# Mutating a minibinder against a winged helix domain

The target is a winged helix DNA-binding domain-containing protein from Alphaproteobacteria. Its binding site is largely helical, combining nonpolar patches with charged side chains and neighboring loops.

Target sequence: MVSDMTEEQPDRIIHQPVRTRIMAALFPLDPGAMLEFRDLKILTGASDGNLGGHITALEKARYIEVIKDFKAKRPRTRLMLSAEGRKAFDAYRTFLRALLDDGG

The starting binder has 74 residues: QKFFENHKEDLKIVEEQLPALIKNFLIVQFAQKKGISVSELIRSKKSKEFIEYYKKFKDPESQKKFLKEVLKNQ

Predicted complex (target, then binder):
């Protein structure tokens, strides 16, 4: 083995403060469960524009799905983790565990 | 060793985010325990109960231990 197998870099799409928080909020939810944009804004502490940009990046990577519909005639944006995003975060959390074990 | 040397900057990034990551995991766990949605938790007085629960994880060692457990079996 040329590397210690985990010579891999962390998933750079996920390994950004706001995007990590988005994925970490969605990952523990039951399959199919969603978070609304306004709740995710509270959880991440991001501004609307900043959060929107990070959501777009995760959507382009196919890590999350964005569902836009209406509730009581009001626009609603919800997010859920995709199957691809779940696999990517599984790998990313292995990286996090390795960092935390080596660091302490 | 080699892994640690290659990822010193990444560790610093994660350590700076540790409180926020823990809070997110705890919010979701607490909502699941109470049988409510995360939205309900955020918007209800049950957020006070969460705040008291979260105080148990204020120190860095407790945060690291919790995060290792959550990341191990999820």
């Amino acid at each position: 083995m040329v590397s210690d197998m985990t010579e891999e870099q962390p998933d750079r799409i996920i390994h950004q403060p706001v995007r990590t928080r988005i994925m970490a909020a969605l990952f523990p939810l039951d399959p199919g469960a969603m978070l609304e944009f306004r709740d995710l804004k509270i959880l991440t502490g991001a501004s609307d524009g900043n959060l929107g940009g990070h959501i777009t990046a995760l959507e382009k990577a196919r890590y999350i799905e964005v569902i836009k519909d209406f509730k009581a005639k009001r626009p609603r944006t919800r997010l859920m983790l995709s199957a691809e995003g779940r696999k990517a975060f599984d790998a990313y959390r292995t990286f996090l565990r390795a960092l935390l074990d080596d660091g302490g | 060793q080699k892994f640690f040397e290659n990822h010193k900057e990444d560790l610093k990034i994660v350590e700076e985010q540790l409180p926020a990551l823990i809070k997110n995991f705890l919010i979701v766990q607490f909502a699941q325990k109470k049988g409510i949605s995360v939205s309900e938790l955020i918007r209800s007085k049950k957020s006070k109960e969460f705040i008291e629960y979260y105080k148990k994880f204020k120190d860095p060692e407790s945060q690291k231990k919790f995060l290792k457990e959550v990341l191990k079996n999820q």

The binder's first helix runs from target His15 and Leu99 toward target Pro28. Its second meets target Asp39 and Leu43, and its fourth lies against target Arg93 through Asp101.

All structures and binding effects described here come from computer prediction, not from experiment. Each mutant is built on and compared with the working design, the best sequence so far. Residues belong to the binder unless labeled as the target's.

## Val14Glu, Asn24Gly and Val28Ala

Combining Val14Glu, Asn24Gly and Val28Ala is expected to reduce affinity sharply. In the working design, Val14 touches target Leu96 and Leu99, Asn24 hydrogen-bonds to the backbone of target Arg21, and Val28 meets target Pro28 and Leu29. The mutant cannot be placed reliably. A charge among leucines, a helix-weakening glycine and a shortened side chain are all plausible causes.

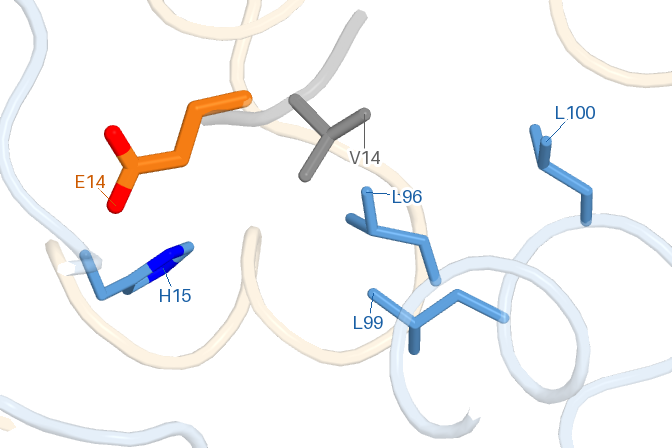
Val14Glu beside target His15, Leu96, Leu99 and Leu100, with the old side chain gray, the new one orange and target residues blue. Throughout, dashed lines are the polar contacts of just the one model drawn; only those that persist from model to model count as bonds in the text.

## Lys2Glu and Leu11Tyr

The pair Lys2Glu and Leu11Tyr is predicted to be neutral. Tyr11 keeps the leucine's contact with target Leu99 and also reaches target Gly103, while Glu2 only grazes target Asp102. Position 11 apparently has room for a ring, but the mutant is not retained.

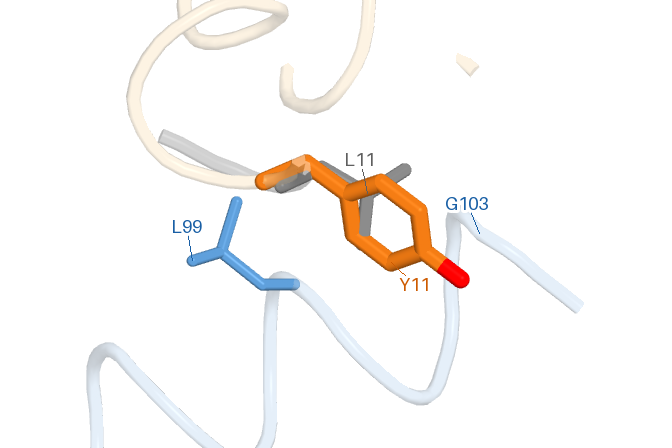
Leu11Tyr with target Leu99 and Gly103.

## Leu21Arg, Ile27Val and Lys72Arg

With Leu21Arg, Ile27Val and Lys72Arg, the mutant is expected to be a much weaker binder, and no dependable complex emerges. Leu21 normally rests on target Thr20 and Ile27 on target Leu43, whereas Lys72 is peripheral. Burying arginine's charge at position 21 is a likely problem, although the shorter Val27 could contribute.

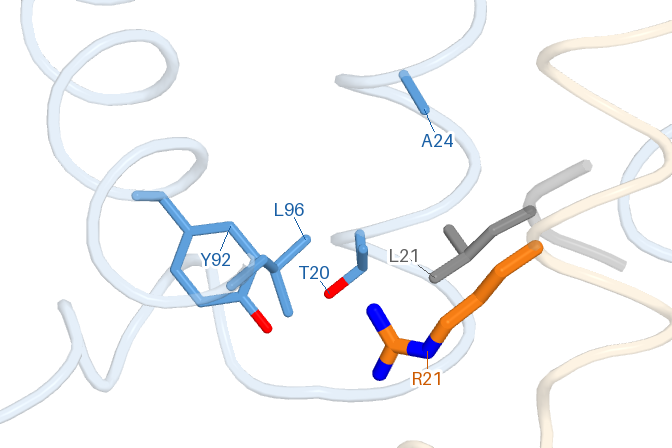
Leu21Arg among target Thr20, Ala24, Tyr92 and Leu96.

## Phe4Leu, Gln32Ser and Lys68Glu

Together, Phe4Leu, Gln32Ser and Lys68Glu are expected to leave affinity about unchanged. Leu4 and Ser32 make little or no contact, much like the residues they replace. Glu68 gives up lysine's packing on target Leu100 and turns a salt bridge with target Asp101 into a pairing of like charges. The bridge therefore seems dispensable, perhaps because water screens it. The starting design stands.

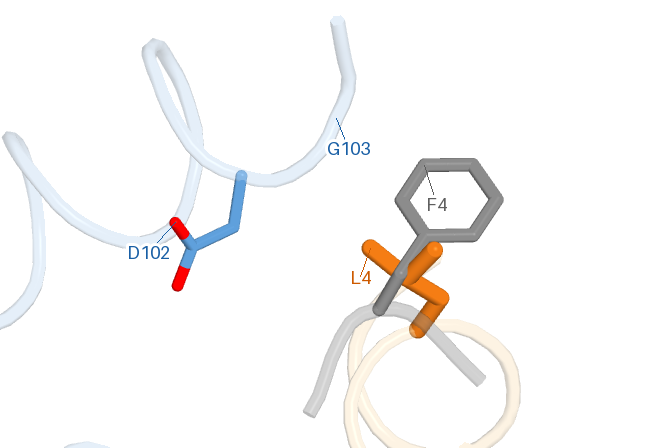
Phe4Leu near target Asp102 and Gly103.

## Val38Leu and Leu71Ile

The substitutions Val38Leu and Leu71Ile are predicted to be neutral. Leu38 touches target Leu35 as valine does. Ile71 stays against target Arg93 and Leu96, losing its packing on target Arg97 but adding a backbone hydrogen bond to target Arg93. These conservative exchanges preserve the nonpolar chemistry, and neither is kept.

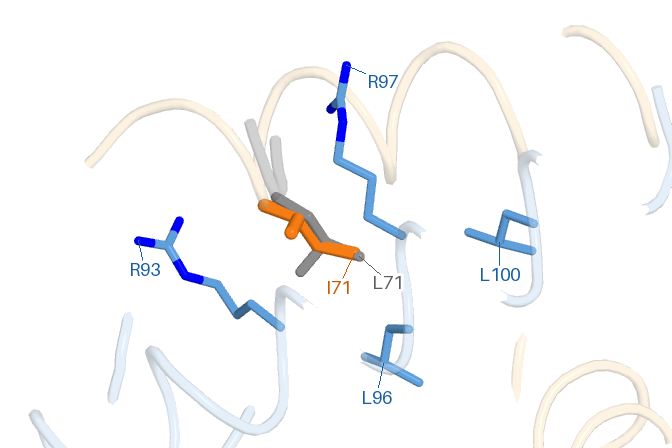
Leu71Ile with target Arg93, Leu96, Arg97 and Leu100.

## Ala20Met and Lys64Arg

Introducing Ala20Met and Lys64Arg is expected to make little difference to affinity. Met20 extends alanine's contact with target Arg21 to target Thr44, and Arg64 reaches target Leu100, where lysine has no steady contact. Flexible side chains may lose about as much in freedom as they gain in packing. The working design is unchanged.

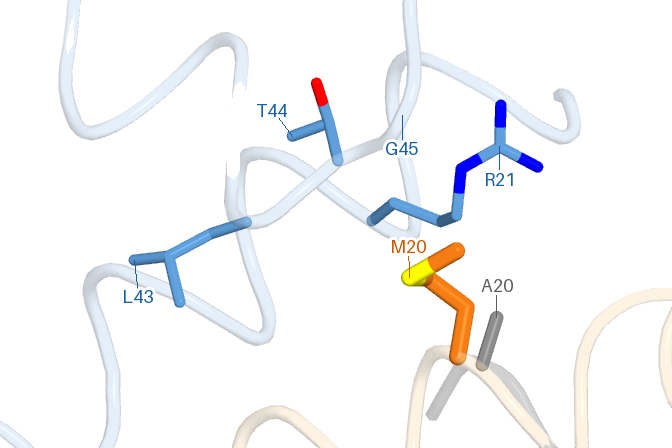
Ala20Met near target Arg21, Leu43, Thr44 and Gly45.

## Phe4Trp, Ile13Lys and Gln74Ile

The mutant carrying Phe4Trp, Ile13Lys and Gln74Ile is expected to bind about as well as the working design. Two previously unengaged positions find partners: Trp4 lies on target Asp102 and Gly104, and Ile74 on target Phe27 and Arg93. Lys13, however, largely loses isoleucine's contact with target His15. Gains and losses may cancel, and the mutant is set aside.

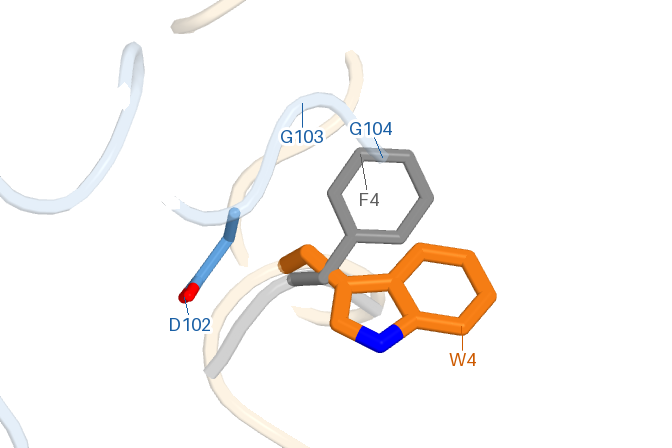
Phe4Trp beside target Asp102, Gly103 and Gly104.

## Val38Met and Ile42Lys

Pairing Val38Met with Ile42Lys is predicted to be strongly deleterious, leaving the binder's position uncertain. Val38 originally touches target Leu35, and Ile42 covers target Asp39, Ile42 and Leu43. Since a leucine is tolerated at position 38, the lysine is the likelier culprit, bringing charge to a mostly nonpolar patch.

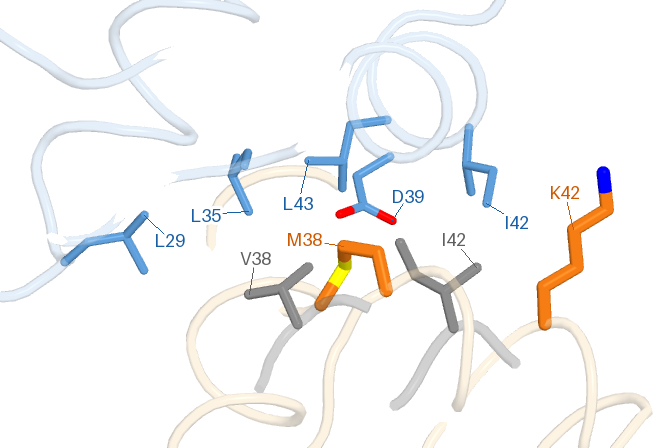
Val38Met and Ile42Lys with target Leu29, Leu35, Asp39, Ile42 and Leu43.

## Ile13Phe and Val14Leu

The neighboring mutations Ile13Phe and Val14Leu are expected to enhance affinity greatly. Where isoleucine touches only target His15, Phe13 also spreads over target Gln16 and Pro17. Leu14 adds target Leu100 to valine's contacts with target Leu96 and Leu99. Both probably bury more nonpolar surface, and leucine suits a helix better than valine, but their contributions cannot be separated. This mutant becomes the working design.

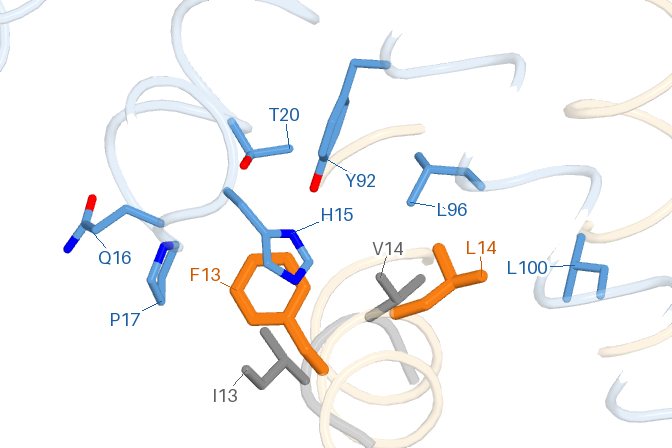
Ile13Phe and Val14Leu among target His15, Gln16, Pro17, Thr20, Tyr92, Leu96 and Leu100.

## Phe13Asp, Ala20Leu and Lys72Arg

A mutant with Phe13Asp, Ala20Leu and Lys72Arg is expected to be a weaker binder. Asp13 loses all the ring's contacts with target His15, Gln16 and Pro17. Leu20 still meets target Arg21, and Arg72 settles more firmly on target Arg97. Removal of the aromatic surface is the simplest explanation, and Phe13 stays.

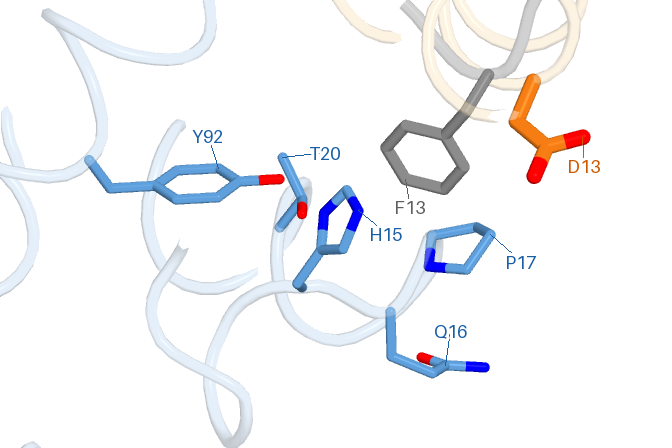
Phe13Asp with target His15, Gln16, Pro17, Thr20 and Tyr92.

## Leu21His and Val70Phe

Making Leu21His and Val70Phe is expected to reduce affinity. His21 retains leucine's contacts with target Thr20, Arg21 and Ala24 and adds a hydrogen bond to the threonine. Phe70 merely preserves a backbone hydrogen bond to target Arg93. These contacts do not explain the decline, but a cost for burying polar atoms at position 21 would also fit the arginine mutant. Neither mutation is adopted.

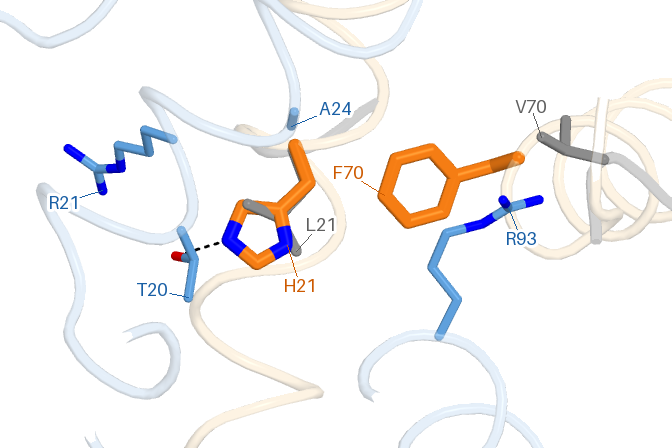
Leu21His and Val70Phe with target Thr20, Arg21, Ala24 and Arg93.

## Asp10Asn, Gln29Lys and Gln32Asp

The combination of Asp10Asn, Gln29Lys and Gln32Asp is predicted to be deleterious. Asn10 keeps the hydrogen bond to target His15 but lacks a charge to complement the nearby target Arg12. Lys29 loses only a glancing contact. Gln32, which in this working design hydrogen-bonds to the backbone of target Pro28 and Asp30, gives way to a shorter acid that makes no steady contact. The changes at 10 and 32 could both matter, and the mutant is dropped.

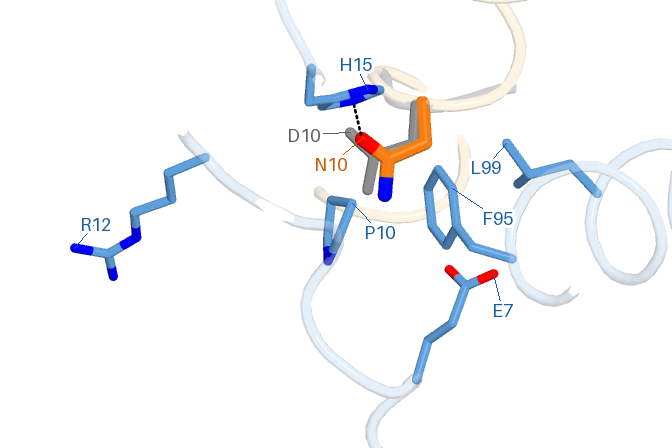
Asp10Asn among target Glu7, Pro10, Arg12, His15, Phe95 and Leu99.

## Gln1Ser and Asn24Ile

Together, Gln1Ser and Asn24Ile are expected to enhance affinity. Ser1 forms a hydrogen bond to target Asp102 that glutamine lacks. Ile24 gives up the hydrogen bond to the backbone of target Arg21, instead packing against that residue and target Ala24 while keeping target Ala25 and Leu43. This largely nonpolar setting plausibly suits isoleucine better than an amide, though the serine may share the credit. Both mutations are carried forward.

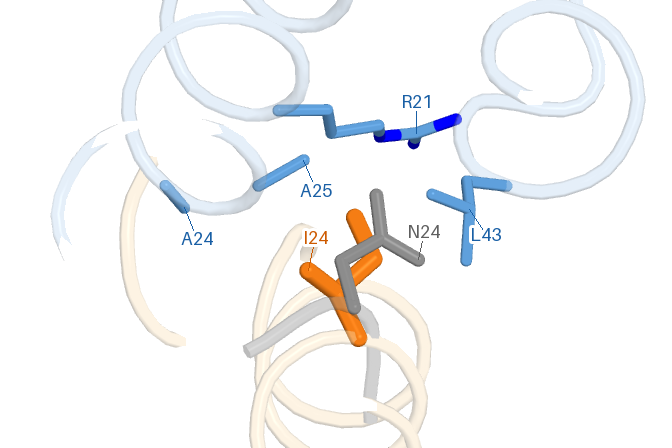
Asn24Ile against target Arg21, Ala24, Ala25 and Leu43.

## Ser47Tyr, Leu71Ser and Asn73Arg

With Ser47Tyr, Leu71Ser and Asn73Arg, the design is expected to be a stronger binder. Neither Tyr47 nor Arg73 steadily touches the target, so any effect of theirs is presumably indirect. Ser71 surrenders leucine's packing on target Arg93 and Leu96 but hydrogen-bonds to target Arg97. A small polar residue may suit this arginine-lined edge. All three join the working design.

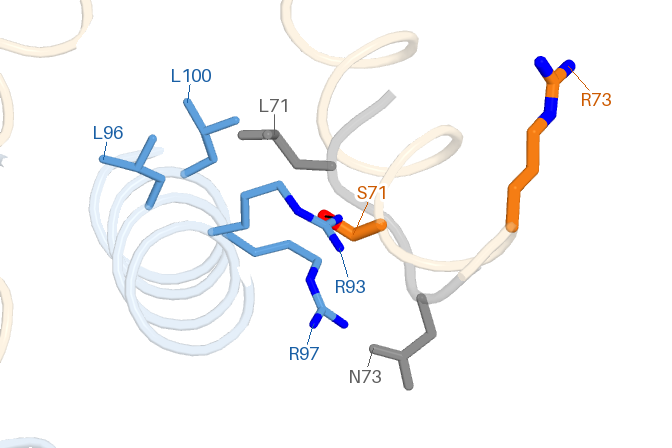
Leu71Ser and Asn73Arg near target Arg93, Leu96, Arg97 and Leu100.

## Ser39Thr and Ser71Leu

Combining Ser39Thr with the reversion Ser71Leu is predicted to be deleterious. Thr39 keeps one hydrogen bond to target Asp39 but loses the one involving backbone. Leu71 regains packing on target Arg93 and Leu96, and now hydrogen-bonds to target Arg93 and Arg97 through backbone. The result is consistent with a preference for serine at 71, although the threonine could be responsible. Both serines stay.

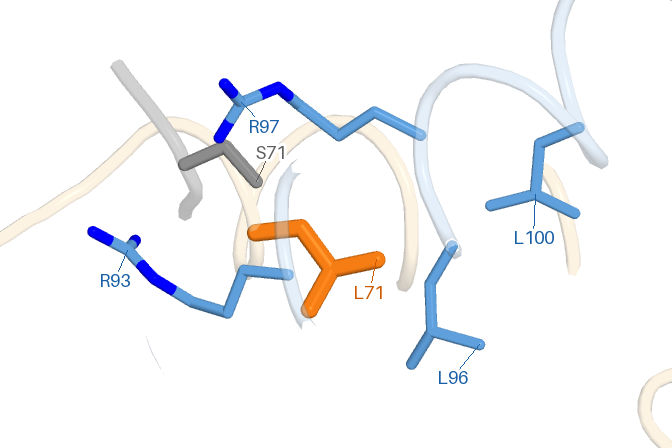
Ser71Leu beside target Arg93, Leu96, Arg97 and Leu100.

## Lys23Phe and Gln74Asn

The pair Lys23Phe and Gln74Asn is predicted to be neutral. Position 23 makes no steady contact with either side chain, and Asn74 only brushes target Phe27, Asp90 and Arg93. Both seem too peripheral to matter much, and neither is kept.

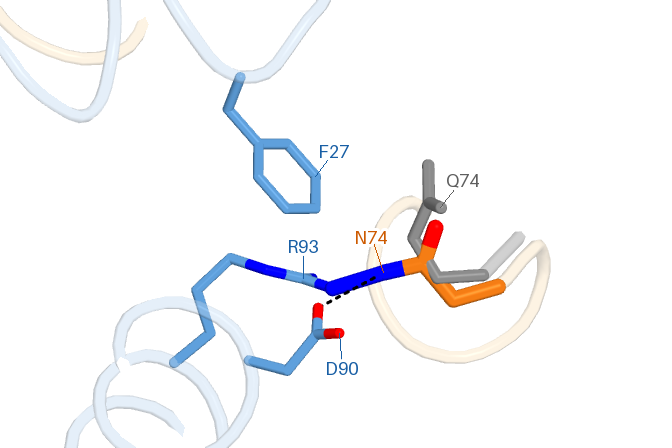
Gln74Asn near target Phe27, Asp90 and Arg93.

## What the target wants from a binder

The best design carries Gln1Ser, Ile13Phe, Val14Leu, Asn24Ile, Ser47Tyr, Leu71Ser and Asn73Arg. Its interface is modeled with confidence, and it is expected to be a much stronger binder than the start.

Final sequence: SKFFENHKEDLKFLEEQLPALIKIFLIVQFAQKKGISVSELIRSKKYKEFIEYYKKFKDPESQKKFLKEVSKRQ

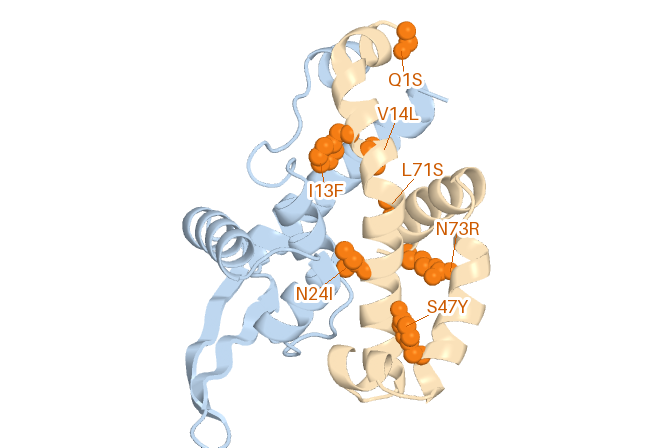
The final complex, with the target pale blue, the binder pale orange and side chains that differ from the start as orange spheres.

The predictions favor a nonpolar face along the first helix: an aromatic ring at 13 over target His15 through Pro17, leucine at 14 against target Leu96, Leu99 and Leu100, leucine at 21 on target Thr20, and isoleucine at 24 beside target Ala25 and Leu43. Ile27 and Val28 continue this face.

Around it, the favored design places polar groups with specific partners: Asp10 with target Arg12 and His15, Gln32 with the target loop backbone, and serines 1, 39 and 71 with target Asp102, Asp39 and Arg97, respectively. Because the mutations come in groups, each individual preference remains an inference.

The predictions disfavor mutants that put charge at 14, 21 or 42, replace the ring at 13 with an acid, or bring histidine to 21. They give little reason to add bulk at peripheral positions such as 4, 23 and 64.